# Reading the interface between a minibinder and a UspA domain

The starting design is a 76-residue minibinder modelled against a UspA domain-containing protein from Actinomycetes. Its fourth strand pairs with a target strand, flanked by its helix and a long N-terminal loop.

Target sequence: MSVAVVHNSSDEGRKALGSALQQARATGTDLVVLHAYSGSPDPSSEAKEADAVEESIRASLSALGESEATWTLAAAQPDPDATTTLLALIEKSGAELLVVGSRHRSAVGKFLMGQSIQRLLLETPVPVLLVKS

Starting design: SVADYVEFSGPYADIEPVPESLDVAVAKKDGEIVAVVAGYVDENGPSFALIFHRFRPGDSVEEHVERLERILDILN

Backbone model:
């Protein structure tokens, strides 16, 4: 059983990571960070991207005052696309909750649900917590 | 209402408030509920988070709301 959070190096991604950690602690479950690779698929480029993602997670946790938090990275190449891969990683991780950082674009602070977010919301079998900056 | 703080871009789900609740809305597509949405809205506007759960035929809106509100309460 786990809480899953989609990796994002933005401010909303950092807040999502913090919220996911709160959820995992409150429920006594593992924290899993999910990532769909975006760079070149060759093994050397993938390994560099994985290292960069892990460094970004550690920096975010440090900024949150949570450097001692335990977490794992679950990452894969798009197959056929990032959203499909994220859905597969959610299933594989046994997640009971998905946490996603969300940008908003309206003057009143609305959560804007683009097409890929809508697909996650409708296809993910567990609740999805959307966190904005 | 939380419905005022969610916008789908693209085709075809509408967010509708649930009567007697400012914190709960439903997403509908073609007249069918496809998801439940919850969030705490106060005098300062929306909370920094919303929670969404897909809705399948045979699901209960009330049971969804209870699960979602427990998750939101952890953030408070």
């Amino acid at each position: 059983m786990s809480v899953a959070v989609v990796h994002n190096s933005s401010d909303e991604g950092r807040k999502a990571l913090g919220s996911a950690l709160q959820q995992a602690r409150a429920t006594g479950t593992d924290l899993v960070v999910l990532h769909a690779y975006s760079g070149s698929p060759d093994p050397s480029s993938e390994a560099k991207e994985a290292d960069a993602v892990e460094e970004s997670i550690r920096a975010s946790l440090s900024a949150l005052g949570e450097s001692e938090a335990t977490w794992t990275l679950a990452a894969a190449q798009p197959d056929p696309d990032a959203t499909t891969t994220l859905l597969a990683l959610i299933e594989k991780s046994g997640a009971e909750l998905l946490v996603v950082g969300s940008r908003h674009r309206s003057a009143v602070g609305k959560f804007l649900m683009g097409q890929s977010i809508q697909r996650l919301l409708l296809e993910t079998p567990v609740p999805v917590l959307l966190v904005k900056s | 209402s939380v419905a005022d703080y969610v916008e789908f871009s693209g085709p075809y789900a509408d967010i509708e408030p649930v009567p007697e609740s400012l914190d709960v809305a439903v997403a509908k597509k073609d007249g069918e509920i496809v998801a439940v949405v919850a969030g705490y809205v106060d005098e300062n506007g929306p909370s920094f988070a919303l929670i969404f759960h897909r809705f399948r035929p045979g699901d209960s809106v009330e049971e969804h709301v209870e699960r979602l509100e427990r998750i939101l309460d952890i953030l408070n």

Binder Leu50 and Phe52 form backbone hydrogen bonds with target Leu130 and Val128. The binder's loop follows target Phe111 to Met113, while its helix rests on target Pro127 and reaches Gln23. All structures and binding effects here are computed predictions, with no experimental measurement behind them.

Each design is made from the running best, initially the starting design, and compared with it.

## The binder's strands

What does p.His53Gln do in the pairing strand?

Result: It is predicted to impair binding and is dropped. Histidine hydrogen-bonds to the backbone of target Pro125 and lies against Val126 and Pro127. Glutamine keeps only the Pro127 contact, suggesting that the ring fits this loop better than a flexible amide.

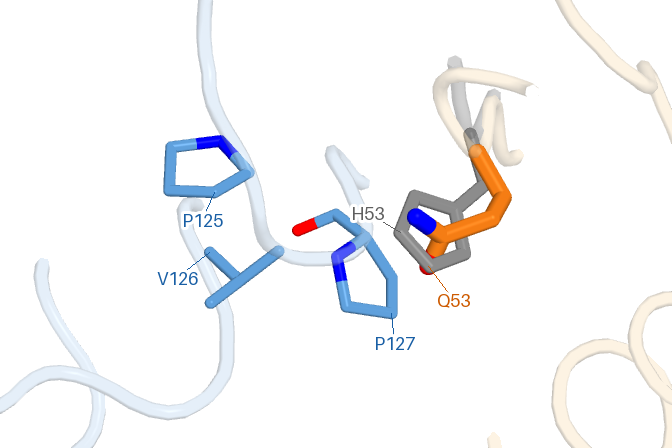
Binder p.His53Gln, with the old side chain gray, the new one orange, and target Pro125, Val126 and Pro127 blue. Only one of the repeated predictions is pictured each time, with dashes for its possible hydrogen bonds; the text goes by what most predictions agree on, which may be fewer bonds.

How does p.Val34Asn fare in the third strand?

Result: It is expected to hurt greatly, so valine stays. Valine touches target Leu122, whereas asparagine finds no lasting partner. Although binder Tyr12 now reaches that leucine, a polar amide probably makes a poor replacement at this hydrophobic spot.

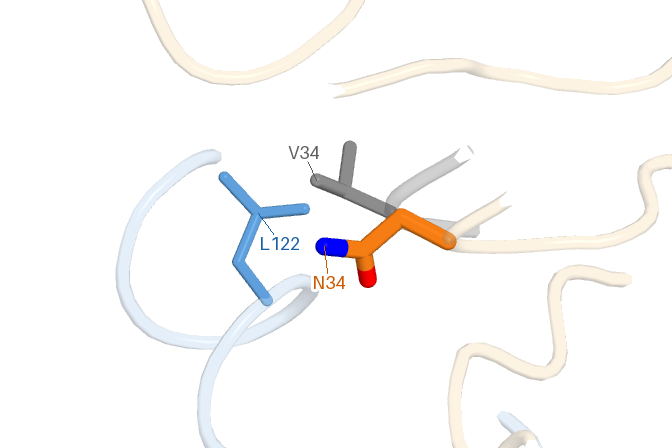
Binder p.Val34Asn beside target Leu122.

Back in the pairing strand, what follows from p.Phe52Gln?

Result: The prediction is impaired binding, and the running best stands. Phenylalanine contacts target Leu121 and Leu122 and pairs its backbone with Val128. Glutamine gives up all of these and touches Pro127 instead. The ring may both cover the leucines and hold the strand in place.

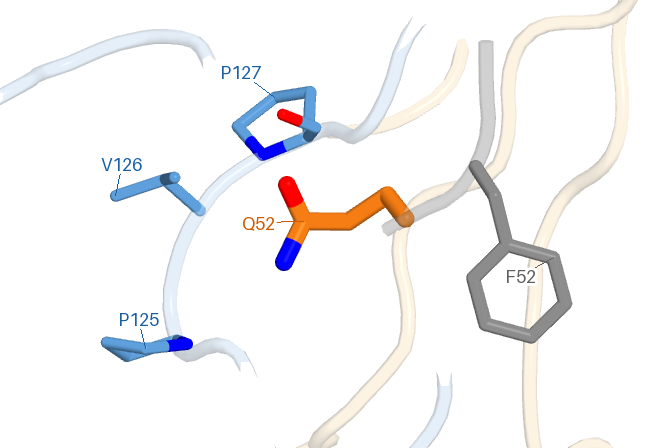
Binder p.Phe52Gln near target Pro125, Val126 and Pro127, with the old binder overlaid on the new pose.

## The loops beside the sheet

What happens when p.Glu7Arg reverses a charge in the N-terminal loop?

Result: This substitution is expected to hurt and is set aside. Glutamate makes backbone hydrogen bonds with target Phe111 and Met113 and leans on Leu112. Arginine holds no stable contact, suggesting that a side chain can influence how the loop's backbone settles.

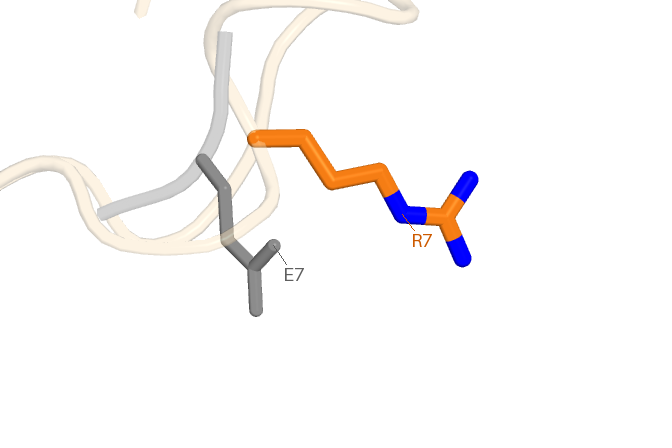
Binder p.Glu7Arg, with the old binder overlaid on the new pose and no target residue near enough to draw.

And p.Ser9Glu, further along the same loop?

Result: Predicted binding is essentially unchanged, and serine stays. Its side-chain hydrogen bond to the backbone of target Met113 is lost, but glutamate keeps the backbone-mediated bonds to Met113 and Gln118 and adds contact with Leu112 and Gly114. These changes may cancel.

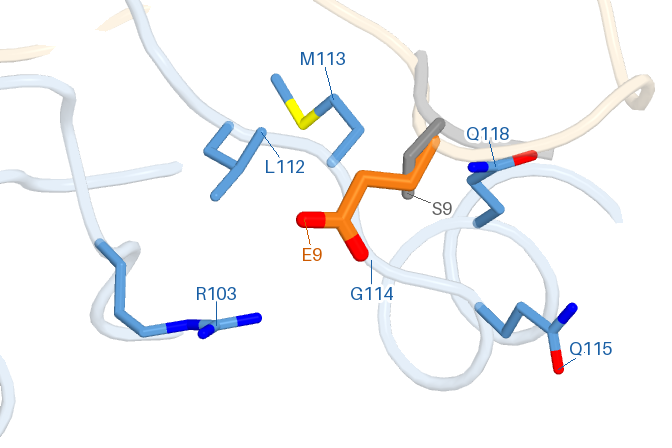
Binder p.Ser9Glu among target Leu112, Met113, Gly114 and Gln118.

What does p.Phe48Asp do just before the pairing strand?

Result: It is predicted to improve binding and enters the running best. Phenylalanine lies against target Val131; aspartate instead contacts Lys15 and Lys132, forming a salt bridge with Lys15. The backbone bond to Lys132 persists. An acid suits these lysines, though the gain may also come from removing a bulky ring.

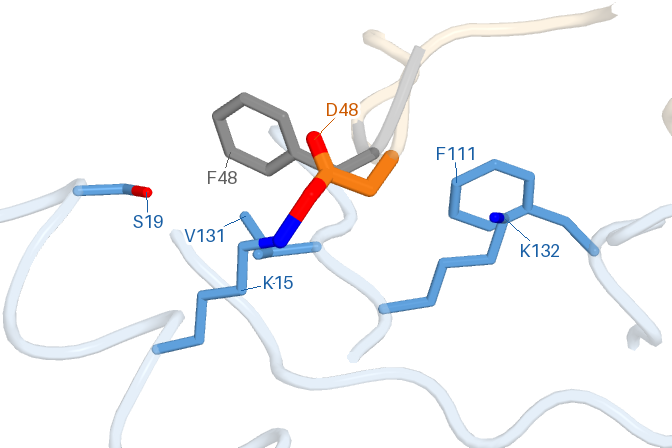
Binder p.Phe48Asp with target Lys15, Val131 and Lys132.

## The helix and the surrounding contacts

How does the helix respond to p.Arg67Glu?

Result: Little change in binding is expected, and arginine is retained. In the running best, it hydrogen-bonds to the backbone of target Glu96 and touches Pro127. Glutamate keeps only the latter contact, while binder His53 regains a bond to target Pro125, possibly compensating.

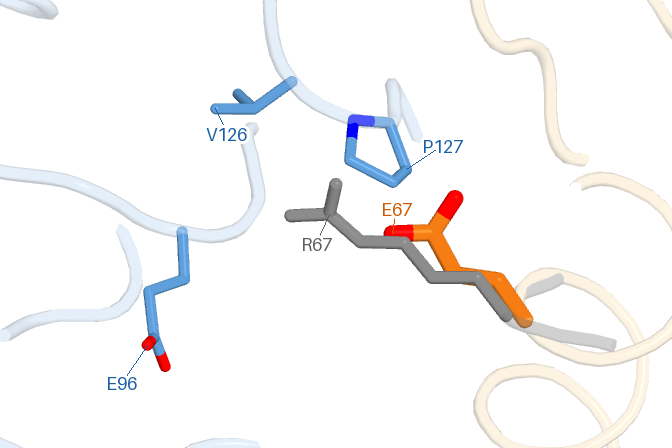
Binder p.Arg67Glu near target Glu96, Val126 and Pro127.

What if the N-terminal loop takes p.Val6Leu and p.Glu7Arg together?

Result: The pair leaves predicted binding about level and is not kept. Binder residue 6 moves from target Met113 to Val108, and residue 7 again loses its backbone bonds. The whole pose shifts, and the contacts do not explain why these losses are tolerated here.

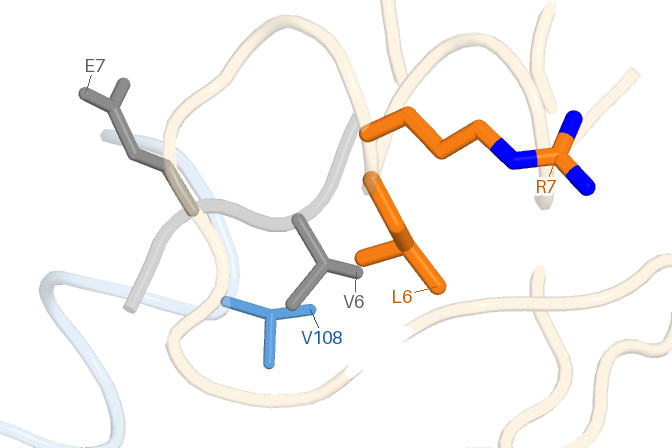
Binder p.Val6Leu and p.Glu7Arg with target Val108, the old binder overlaid on the new pose.

What comes of combining p.Asp48Leu and p.His53Gln, at opposite ends of the pairing strand?

Result: Together they are predicted to impair binding severely, and neither is adopted. Leucine loses the salt bridge to target Lys15 and the backbone bond to Lys132, while glutamine loses contact with Val126. Loosening both ends may be costly, but this design cannot apportion the damage.

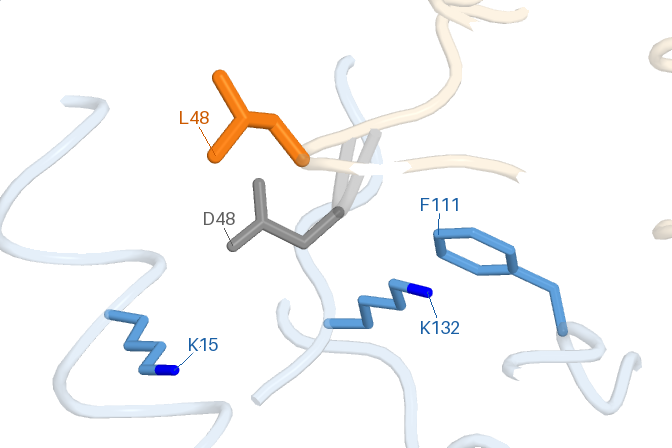
Binder p.Asp48Leu with target Lys15, Phe111 and Lys132.

## Around target Leu122

What is the effect of p.Tyr12Phe, which removes a hydroxyl from the binder's long loop?

Result: It is expected to help, and this design becomes the running best. Phenylalanine keeps tyrosine's contacts with target Gln118 and Leu122 and adds Arg119. The less polar ring may sit more comfortably along this helix. Binder Glu7 also gains a salt bridge to target Arg105.

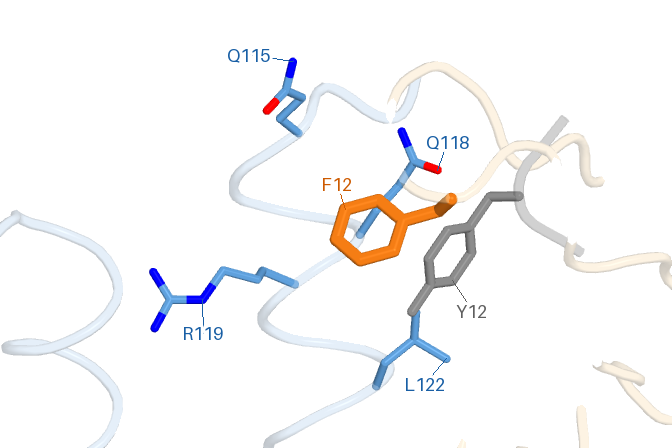
Binder p.Tyr12Phe beside target Gln115, Gln118, Arg119 and Leu122.

How does a larger side chain in the third strand, p.Ala35Leu, compare?

Result: Modelled binding hardly moves, so alanine remains. Alanine only grazes target Leu122, whereas leucine rests on both Leu121 and Leu122. Polar links to target Arg105 and Glu96 disappear elsewhere, perhaps offsetting the added packing.

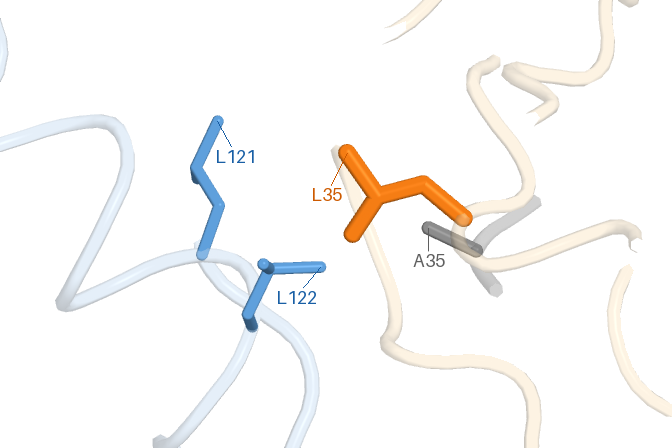
Binder p.Ala35Leu with target Leu121 and Leu122.

What about p.Phe12Tyr in the loop together with p.Ile51Ser in the pairing strand?

Result: The combination is expected neither to help nor to hurt, and is left behind. Tyrosine touches target Gln115 and Gln118 but gives up Arg119 and Leu122. Serine loses isoleucine's packing against target Pro127 and Leu129, while binder Ile71 reaches Leu129. Opposing effects could be hidden within the pair.

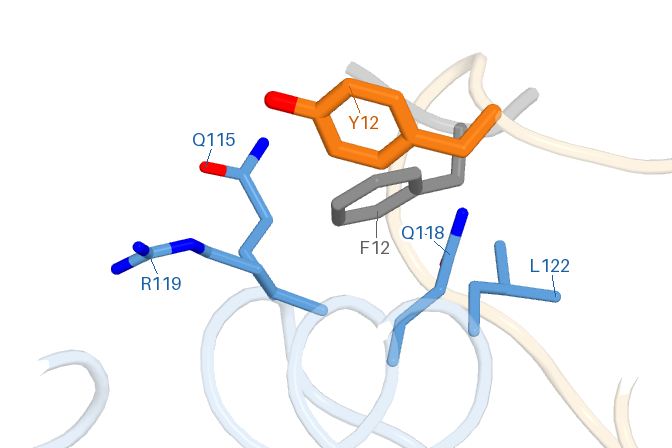
Binder p.Phe12Tyr near target Gln115, Gln118, Arg119 and Leu122.

## The sheet and its flanks

What happens when p.Arg67Lys swaps one positive side chain for another in the helix?

Result: Lysine is predicted to impair binding, so arginine stays. Contact with target Pro127 survives, but the bond to Glu96 goes, as does the salt bridge between binder Glu7 and target Arg105. Glutamate at position 67 also loses the Glu96 bond without penalty, so that loss alone does not explain the outcome.

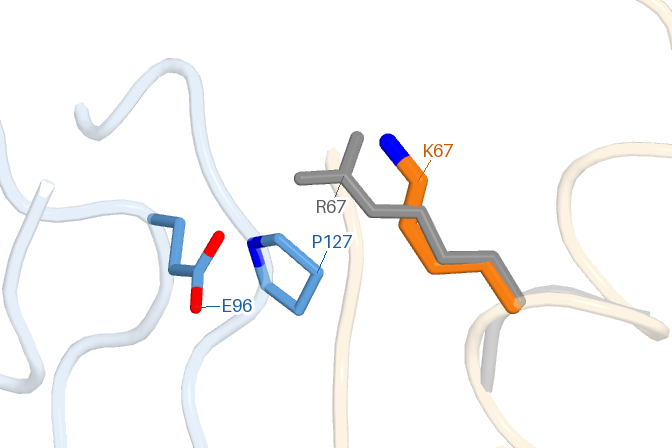
Binder p.Arg67Lys with target Glu96 and Pro127.

How does p.Val6Met fare in the N-terminal loop?

Result: No real difference in binding is predicted, and valine is kept. Methionine settles against target Met113, which valine only brushes in the running best. Closer contact here appears to add little.

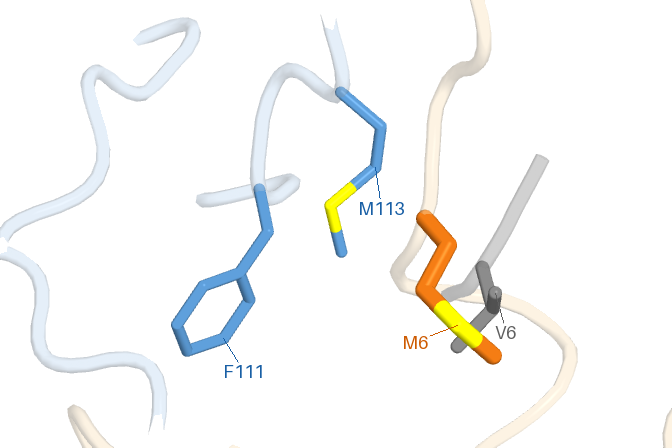
Binder p.Val6Met beside target Phe111 and Met113.

What do p.Val37Ile in the third strand and p.Ile51Ala in the fourth do together?

Result: They are predicted to improve binding, and both join the running best. Neither residue at binder position 37 holds a target contact. Alanine gives up isoleucine's packing against target Pro127 and Leu129, while binder Ile71 gains Leu129. Repacking between sheet and helix is plausible, but neither substitution can be credited alone.

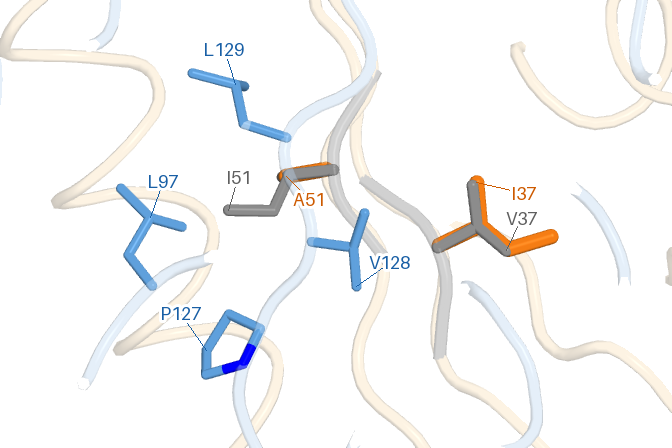
Binder p.Val37Ile and p.Ile51Ala with target Leu97, Pro127, Val128 and Leu129.

What does p.Asp48Leu do on its own?

Result: Binding is expected to stay about the same, and aspartate remains. Leucine loses the salt bridges to target Lys15 and Lys132 but this time keeps the backbone bond to Lys132. In this setting, the charge appears dispensable.

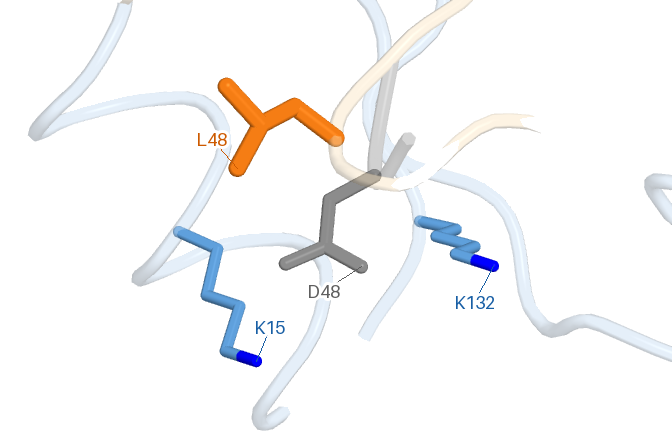
Binder p.Asp48Leu near target Lys15 and Lys132.

## The whole interface

The best design overall carries p.Tyr12Phe, p.Val37Ile, p.Phe48Asp and p.Ile51Ala. It is predicted to bind far better than the starting design, and its interface is modelled with confidence.

Final design: SVADYVEFSGPFADIEPVPESLDVAVAKKDGEIVAVIAGYVDENGPSDALAFHRFRPGDSVEEHVERLERILDILN

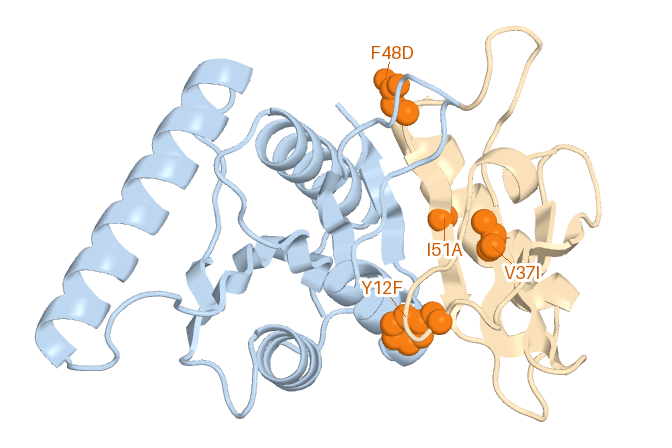
The final complex, with the target pale blue, the binder pale orange, and side chains that differ from the start as orange spheres.

The predictions favor a binder whose backbone at positions 48, 50 and 52 pairs with target Lys132, Leu130 and Val128. Around this pairing, they favor phenylalanines at binder positions 12 and 52 to cover target Leu122 and Leu121, histidine at 53 against the loop around target Pro127, and a helix that brings hydrophobic Ile71, Ile74 and Leu75 to the surface.

At binder position 48, aspartate is preferred to phenylalanine, although leucine does about as well in the final setting. Alanine at 51 is favored in combination with isoleucine at 37, while extra bulk at 6 or 35 brings no clear gain. The predictions argue against polar amides at 34, 52 and 53, lysine at 67, and arginine as a lone substitution at 7.